# Substitutions in a nanobody against thioredoxin

The target is thioredoxin from Enterobacterales: MAEMKDYSENNFHEVEWEEGISVVRFHAPWCPPCRSSSDVFEKFAEGLDASVHAGRVNTDTAPALAVRYEIWGLPTVIMFRDGQEVKRINGVKSLSVYRNAFEKI

The starting nanobody, numbered sequentially along its chain: QVKLEESGGGLVQAGGSLRLSCAASGSTITFSMRGWFRQAPGKEREFVADIYWDTGSAYYADSVKGRFTIYRDNYKNTVYLQMNSLKPEDTAVYYCNAKDAEDGKIYWGQGTQVTVSS

Folding the sequences together gives this model.
């Protein structure tokens, strides 16, 4: 099962420079939809193979990542293949939405 | 074909400084990111620093933060790594890399040796 990691600017190279699949949730502490929906993403991540990098980015502490990936609303989930963004999911979504998106990458 | 070429490595005493350079040539490719990794004998290659090309924002491994500075030359297709307060544990082959802004392909240089003696 994939382990949930806290990403910031100083370790996001683990997503950007590496082969494989990463699923990353952008959030902030002041974001009530982020707090109320974190369990859904965590359940989605628990179902992923251990080779998949799963994690989250706090946009307050990692503002350069928010700018880089043009994060205009929260939460936002981005899926990467070999360091390249291949899917973006804006807003609060159900588990099936995340699973369906993942199957298509 | 894109070519990344490192220079500036060498032998230096602990506490000293070196500046590495990484020139990109052989293409009109625009890079979104440039970076430095290093590999010591018997160890896995590890991240040192990277820089987002359009903003100039730089990020560092904890082991080098405050000692190393990555920066770009806006006129050249060149990225630098200023390495200060060098320690024997900084001894490694240093590799630059670059990510294509359009398709995300990653290019690697051949590496330059940095040796820090105690």
């Amino acid at each position: 099962m994939a382990e949930m990691k806290d990403y910031s600017e100083n370790n996001f190279h683990e997503v950007e420079w590496e082969e494989g699949i990463s699923v990353v949730r952008f959030h902030a502490p002041w974001c009530p939809p982020c707090r109320s929906s974190s369990d859904v993403f965590e359940k989605f991540a628990e179902g992923l193979d251990a080779s998949v990098h799963a994690g989250r980015v706090n946009t307050d502490t990692a503002p350069a990542l928010a700018v880089r990936y043009e994060i205009w609303g929260l939460p936002t989930v981005i899926m990467f293949r070999d360091g390249q963004e291949v899917k973006r999911i804006n807003g609060v979504k159900s588990l099936s939405v995340y699973r369906n998106a993942f199957e298509k990458i | 074909q894109v070519k990344l070429e490192e220079s500036g490595g060498g032998l230096v005493q602990a506490g000293g400084s070196l500046r590495l350079s990484c020139a990109a040539s052989g293409s009109t490719i625009t890079f979104s990111m440039r970076g430095w990794f290093r590999q010591a004998p018997g160890k896995e290659r590890e991240f040192v620093a990277d820089i987002y090309w359009d903003t100039g924002s730089a990020y560092y491994a904890d082991s080098v933060k405050g000692r190393f500075t990555i920066y770009r030359d806006n006129y050249k297709n060149t990225v630098y790594l200023q390495m200060n307060s060098l320690k024997p544990e900084d001894t490694a082959v240093y590799y630059c890399n670059a990510k294509d802004a359009e398709d995300g392909k990653i290019y690697w240089g051949q590496g330059t040796q940095v040796t820090v003696s105690s």

All structures and binding effects here are computed rather than measured.

## 1. G35T and A98S

Binder G35 in CDR1 and A98 in CDR3 both graze target W17. With G35T and A98S in place, predicted binding is far worse than for the starting design. The mutant cannot be placed reliably; added bulk may crowd the tryptophan, though either substitution could be responsible.

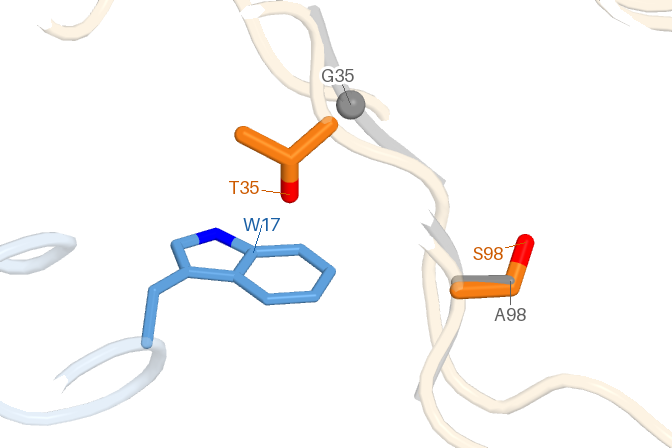
G35T and A98S overlaid on the earlier pose, with old side chains gray, new ones orange and target W17 blue. These views use one predicted model apiece and draw its polar contacts as dashes; the text follows the consensus of the predictions, so the two can differ.

## 2. S32R and Y52H

Binder S32 brushes target R68, while Y52 lies against target E16 and R68 and hydrogen-bonds to E16. I'd call this pair a predicted loser against the starting design. No trustworthy pose emerges. An arginine near R68 could be repelled, but I can't separate that from losing the tyrosine.

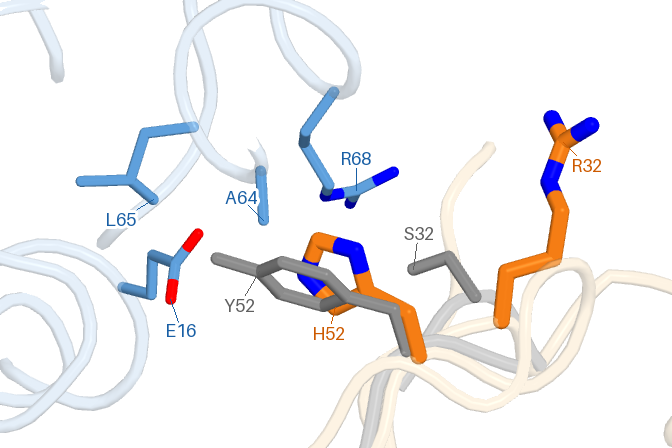
S32R and Y52H overlaid on the earlier pose, with target E16 and R68.

## 3. R34M and D50T

Binder R34 grazes target W17. D50, in CDR2, rests against W17 and hydrogen-bonds to it, close to the like charge of target E16. Following R34M and D50T, modelled binding is enhanced, and this mutant becomes the running best.

T50 keeps the hydrogen bond and meets target H13, M34 remains marginal, and binder Y59 trades target A64 for N10. Relief of repulsion from E16 is the likely reason, although the substitutions are not tested separately.

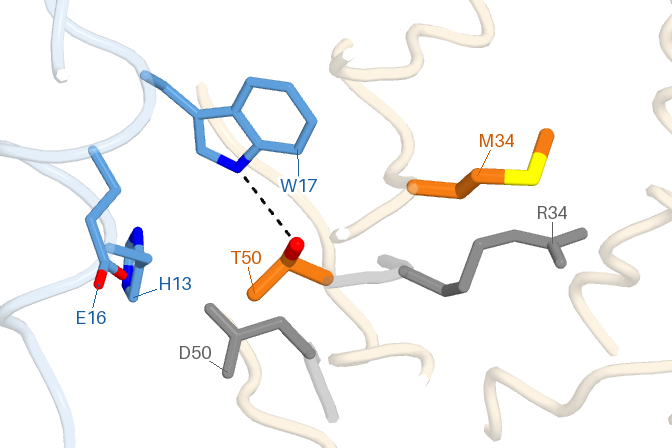
D50T and R34M with target H13, E16 and W17.

## 4. G35F and I106N

Binder G35 lies just within reach of target W17, and I106 in CDR3 presses against it. The computed verdict on G35F with I106N is much worsened binding. There is no dependable pose, but phenylalanine could obstruct the indole, and asparagine would deprive it of a hydrophobic neighbour.

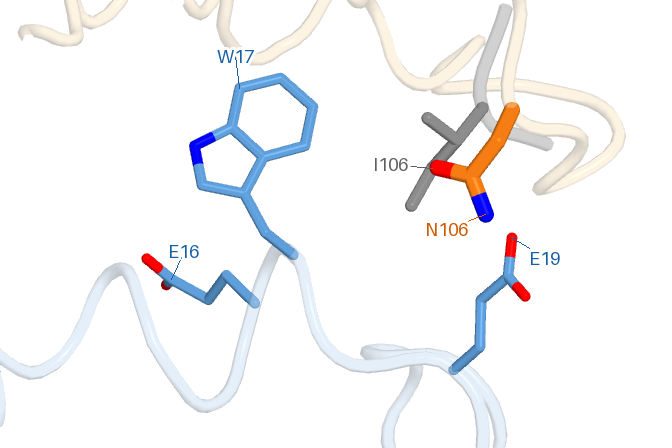
I106N overlaid on the earlier pose, with target E16, W17 and E19.

## 5. M33I and T50I

Binder M33 lies across target E16 and W17; T50 contacts H13 and hydrogen-bonds to W17. With both isoleucines in place, predicted engagement falls far below the running best. The binding geometry is uncertain. Isoleucine lacks threonine's hydroxyl, and its branch may fit poorly where flexible methionine sat.

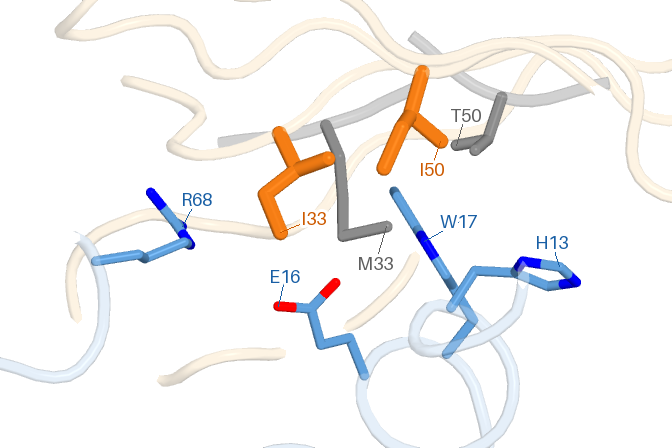
M33I and T50I with target H13, E16, W17 and R68.

## 6. G35L and Y52W

Binder G35 skims target W17, while Y52 hydrogen-bonds to target E16 and leans on R68. I'd call G35L with Y52W a heavy loser in predicted binding. No convincing placement is found. Both residues grow, so crowding is plausible, and the tyrosine hydroxyl goes too.

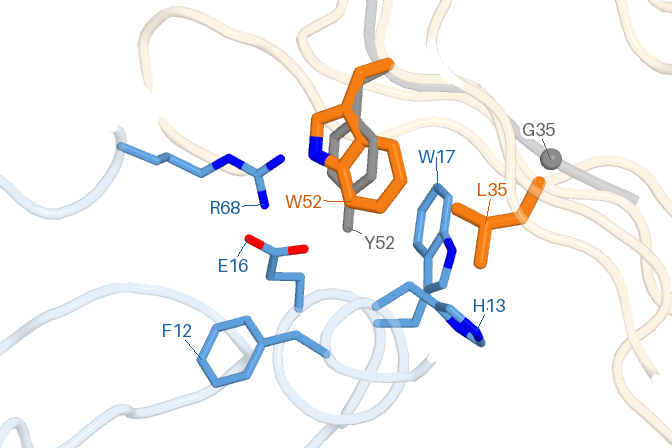
Y52W and G35L overlaid on the earlier pose, with target E16, W17 and R68.

## 7. Y59M and K99E

Binder Y59 contacts target E9 and N10. K99 lies along target W17 and hydrogen-bonds to the backbone of E16 and G83. Following Y59M and K99E, computed binding is greatly reduced, leaving the pose unresolved. Glutamate cannot donate lysine's hydrogen bonds and would face an acidic surface, though losing the aromatic ring may also matter.

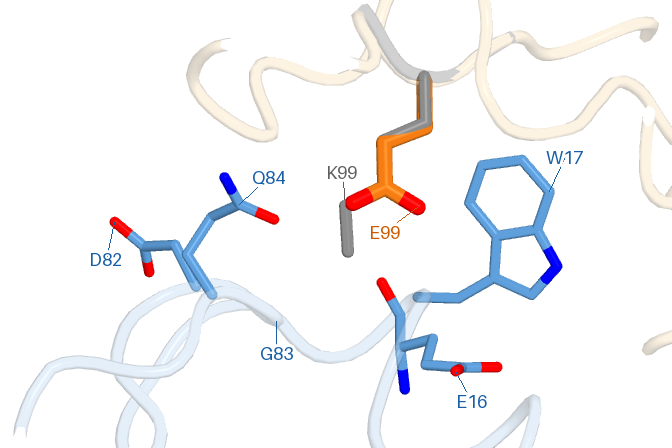
K99E overlaid on the earlier pose, with target E16, W17, D82 and G83.

## 8. Y52H and T55D

Binder Y52 spans target E16 and R68, whereas T55 has no persistent contact. The predicted verdict on Y52H with T55D is improved binding, making this the running best.

The pose shifts. H52 hydrogen-bonds to E16 and R68, and binder D55 and D54 form salt bridges with R68. Framework F37 and F47 gain target H13 and N10 respectively, while T50 loses H13, Y59 loses N10 and K99 loses its bond to G83. Since Y52H fares worse alongside S32R, context seems important: acidic neighbours probably suit R68 better than another arginine.

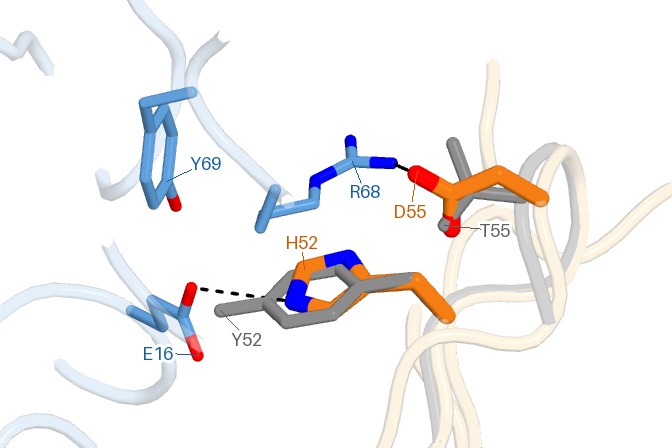
Y52H and T55D with target E16, R68 and Y69, the old binder overlaid on the new pose.

## 9. T50D and A58T

Binder T50 hydrogen-bonds to target W17, and A58 brushes target A64. With T50D and A58T in place, modelled engagement is far worse than for the running best. D50 still bonds to W17 but returns a negative charge beside E16, which loses its bond to binder H52. The recent framework contacts disappear, and T58 finds no lasting partner. This echoes mutant 3 in reverse, again suggesting repulsion.

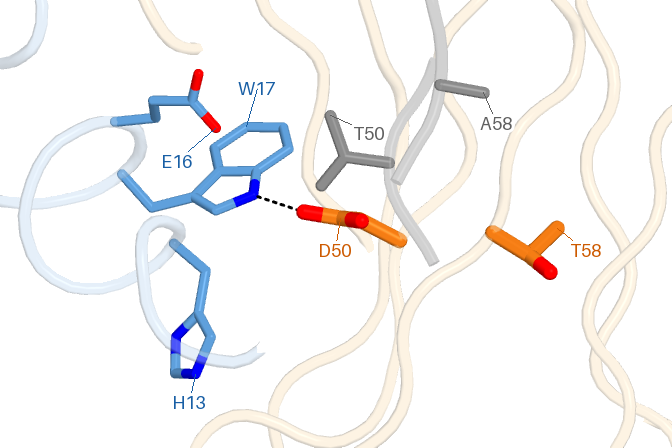
T50D and A58T with target H13, E16 and W17.

## 10. T50S and Y59L

Binder T50 bonds to target W17; Y59, in the shifted pose, contacts target E9, E16, A64 and L65 and hydrogen-bonds to E16. I'd call T50S with Y59L a predicted winner, and it becomes the running best.

S50 rests against W17 and hydrogen-bonds to target R68, while L59 covers A64, L65 and R68. Binder S57 adds side-chain and backbone hydrogen bonds with R68, and binder D62 a backbone bond with target N10. The H52 bond to E16 and the D54 salt bridge are lost. Together, the smaller side chains may let CDR2 settle around R68.

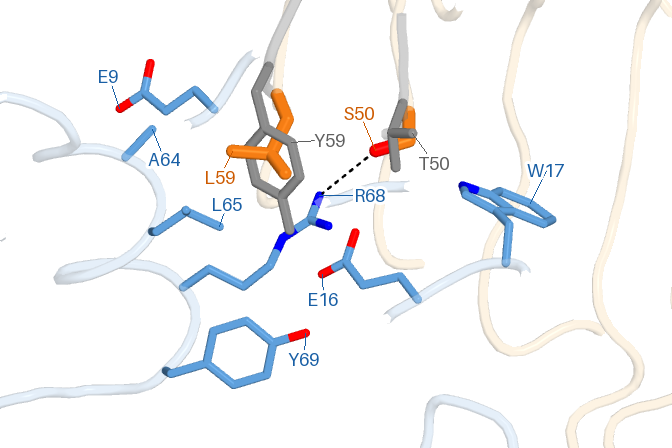
T50S and Y59L with target W17, A64, L65 and R68.

## 11. G35L and N97S

Binder G35 grazes target W17, and N97 in CDR3 sits against it. Following G35L and N97S, expected binding drops sharply, with no reliable pose. Every mutant enlarging G35 has fared badly, suggesting that space is needed here, although each carries a second substitution.

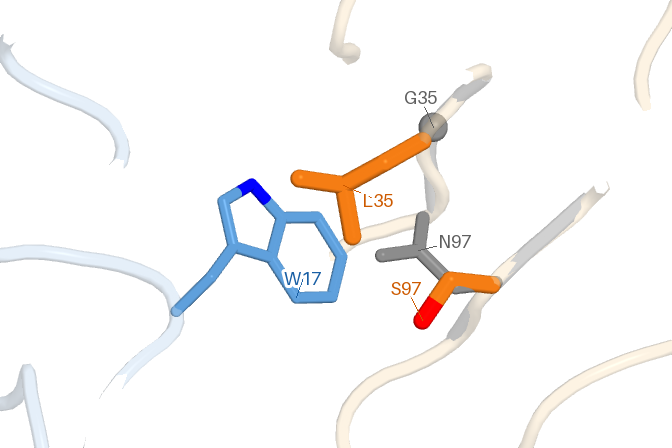
G35L and N97S overlaid on the earlier pose, with target W17.

## 12. I29V and D103T

Neither binder I29 in CDR1 nor D103 in CDR3 touches the target consistently. The computed verdict is roughly steady binding, so the running best stays. V29 and T103 also make no lasting contact, which probably explains the indifference.

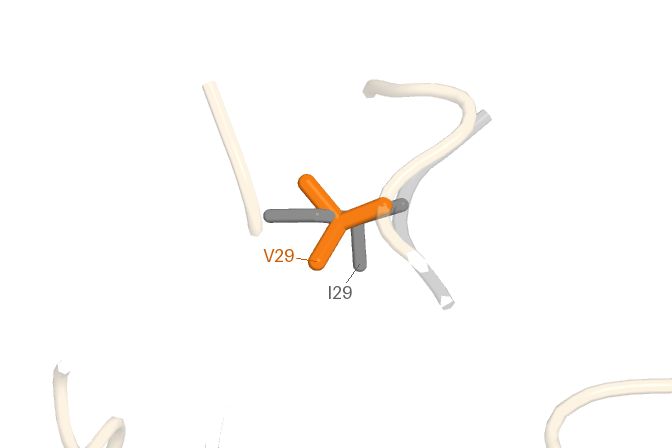
I29V, with no target residue near enough to draw.

## 13. T30I and D103T

Binder T30, like D103, lacks a regular partner on the target. With T30I and D103T in place, the target is predicted to be engaged about as well as by the running best, which is retained. The added hydrophobic surface apparently finds nothing on the target to cover.

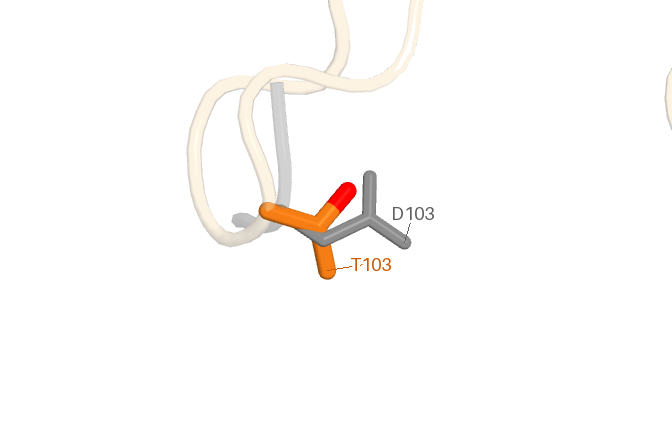
D103T, with no target residue near enough to draw.

## 14. S50R and L59A

Binder S50 contacts target W17 and bonds to R68; L59 covers target A64, L65 and R68. I'd call S50R with L59A a predicted loser by a wide margin.

R50 forms a salt bridge with target E16 and still meets W17, but A59 merely skims E9. Binder H52 bonds to E16 and D54 and D55 pair with R68, while S57 loses R68 entirely. The extra charge pairs seemingly cannot replace a close fit.

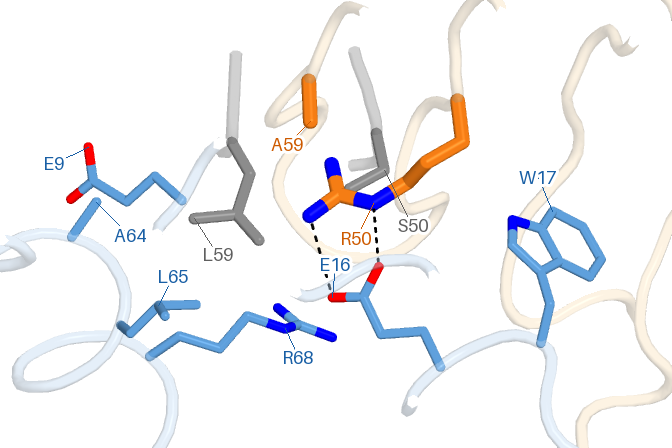
S50R and L59A with target E9, E16, W17, A64, L65 and R68.

## 15. D100S and D103T

Binder D100 and D103 are CDR3 aspartates without stable target contacts. Following D100S and D103T, modelled binding is essentially unaltered, and neither is carried forward. The replacements find no steady partners either, so these charges appear dispensable.

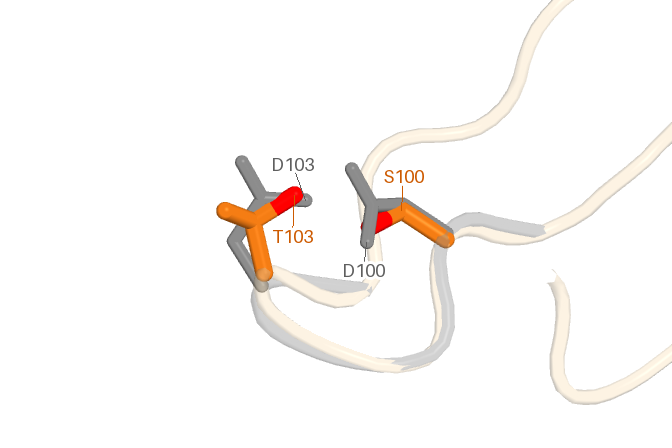
D100S and D103T, with no target residue near enough to draw.

## 16. L59F and A98V

Binder L59 lies against target A64, L65 and R68, and A98 brushes W17. The predicted verdict on L59F with A98V is worsened binding relative to the running best.

F59 keeps those contacts and adds target E9; V98 remains marginal. Binder S50 and S57 lose their hydrogen bonds to R68, although D54 and D55 pair with it and H52 bonds to E16. The resemblance to mutant 14 suggests that the serine network is the more valuable arrangement.

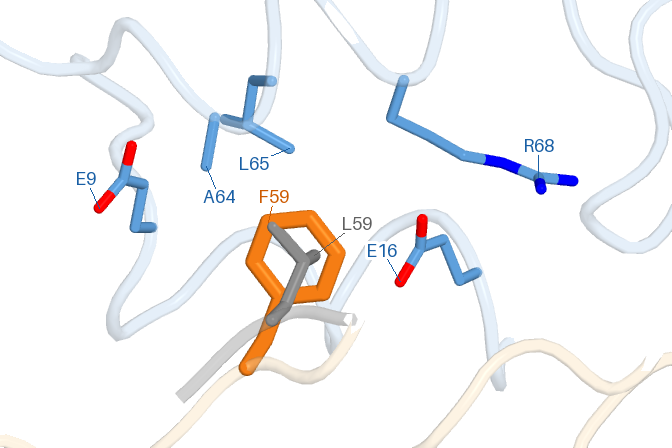
L59F with target E9, A64, L65 and R68.

## What this target wants from a binder

The overall best is mutant 10, which differs from the start by R34M, D50S, Y52H, T55D and Y59L and is predicted to bind far better, in a well-defined pose.

Its sequence: QVKLEESGGGLVQAGGSLRLSCAASGSTITFSMMGWFRQAPGKEREFVASIHWDDGSALYADSVKGRFTIYRDNYKNTVYLQMNSLKPEDTAVYYCNAKDAEDGKIYWGQGTQVTVSS

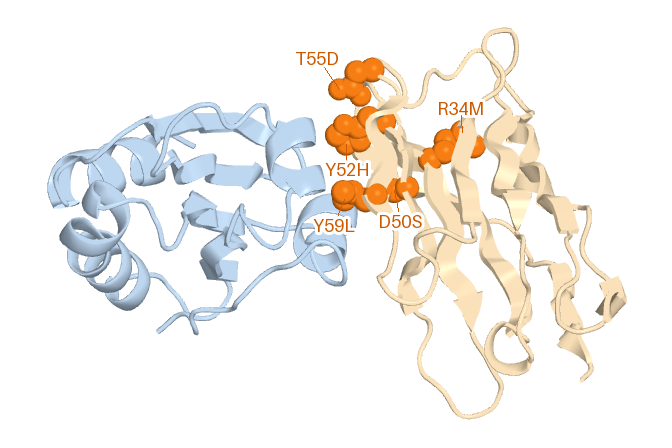
The final complex, target pale blue and binder pale orange, with side chains that differ from the start as orange spheres.

The predictions favor enclosing target W17 with binder M33, F37, S50, N97 and I106, while keeping glycine at 35. Aromatic F37 and F47 cover target H13. Lysines suit the acidic surroundings: binder K99 bonds to the backbone of target E16 and D82, and binder K65 pairs with target E9.

Around target R68, they favor a small hydroxyl side chain at binder position 50, serine at 57, a medium aliphatic residue at 59, and histidine at 52 accompanied by aspartate at 55. These preferences are inferred from contacts and paired substitutions.

They argue against acids at binder positions 50 and 99, bulk at 35 or 50, and trading the serine hydrogen bonds for salt bridges. The substitutions tried at 29, 30, 100 and 103 make little predicted difference.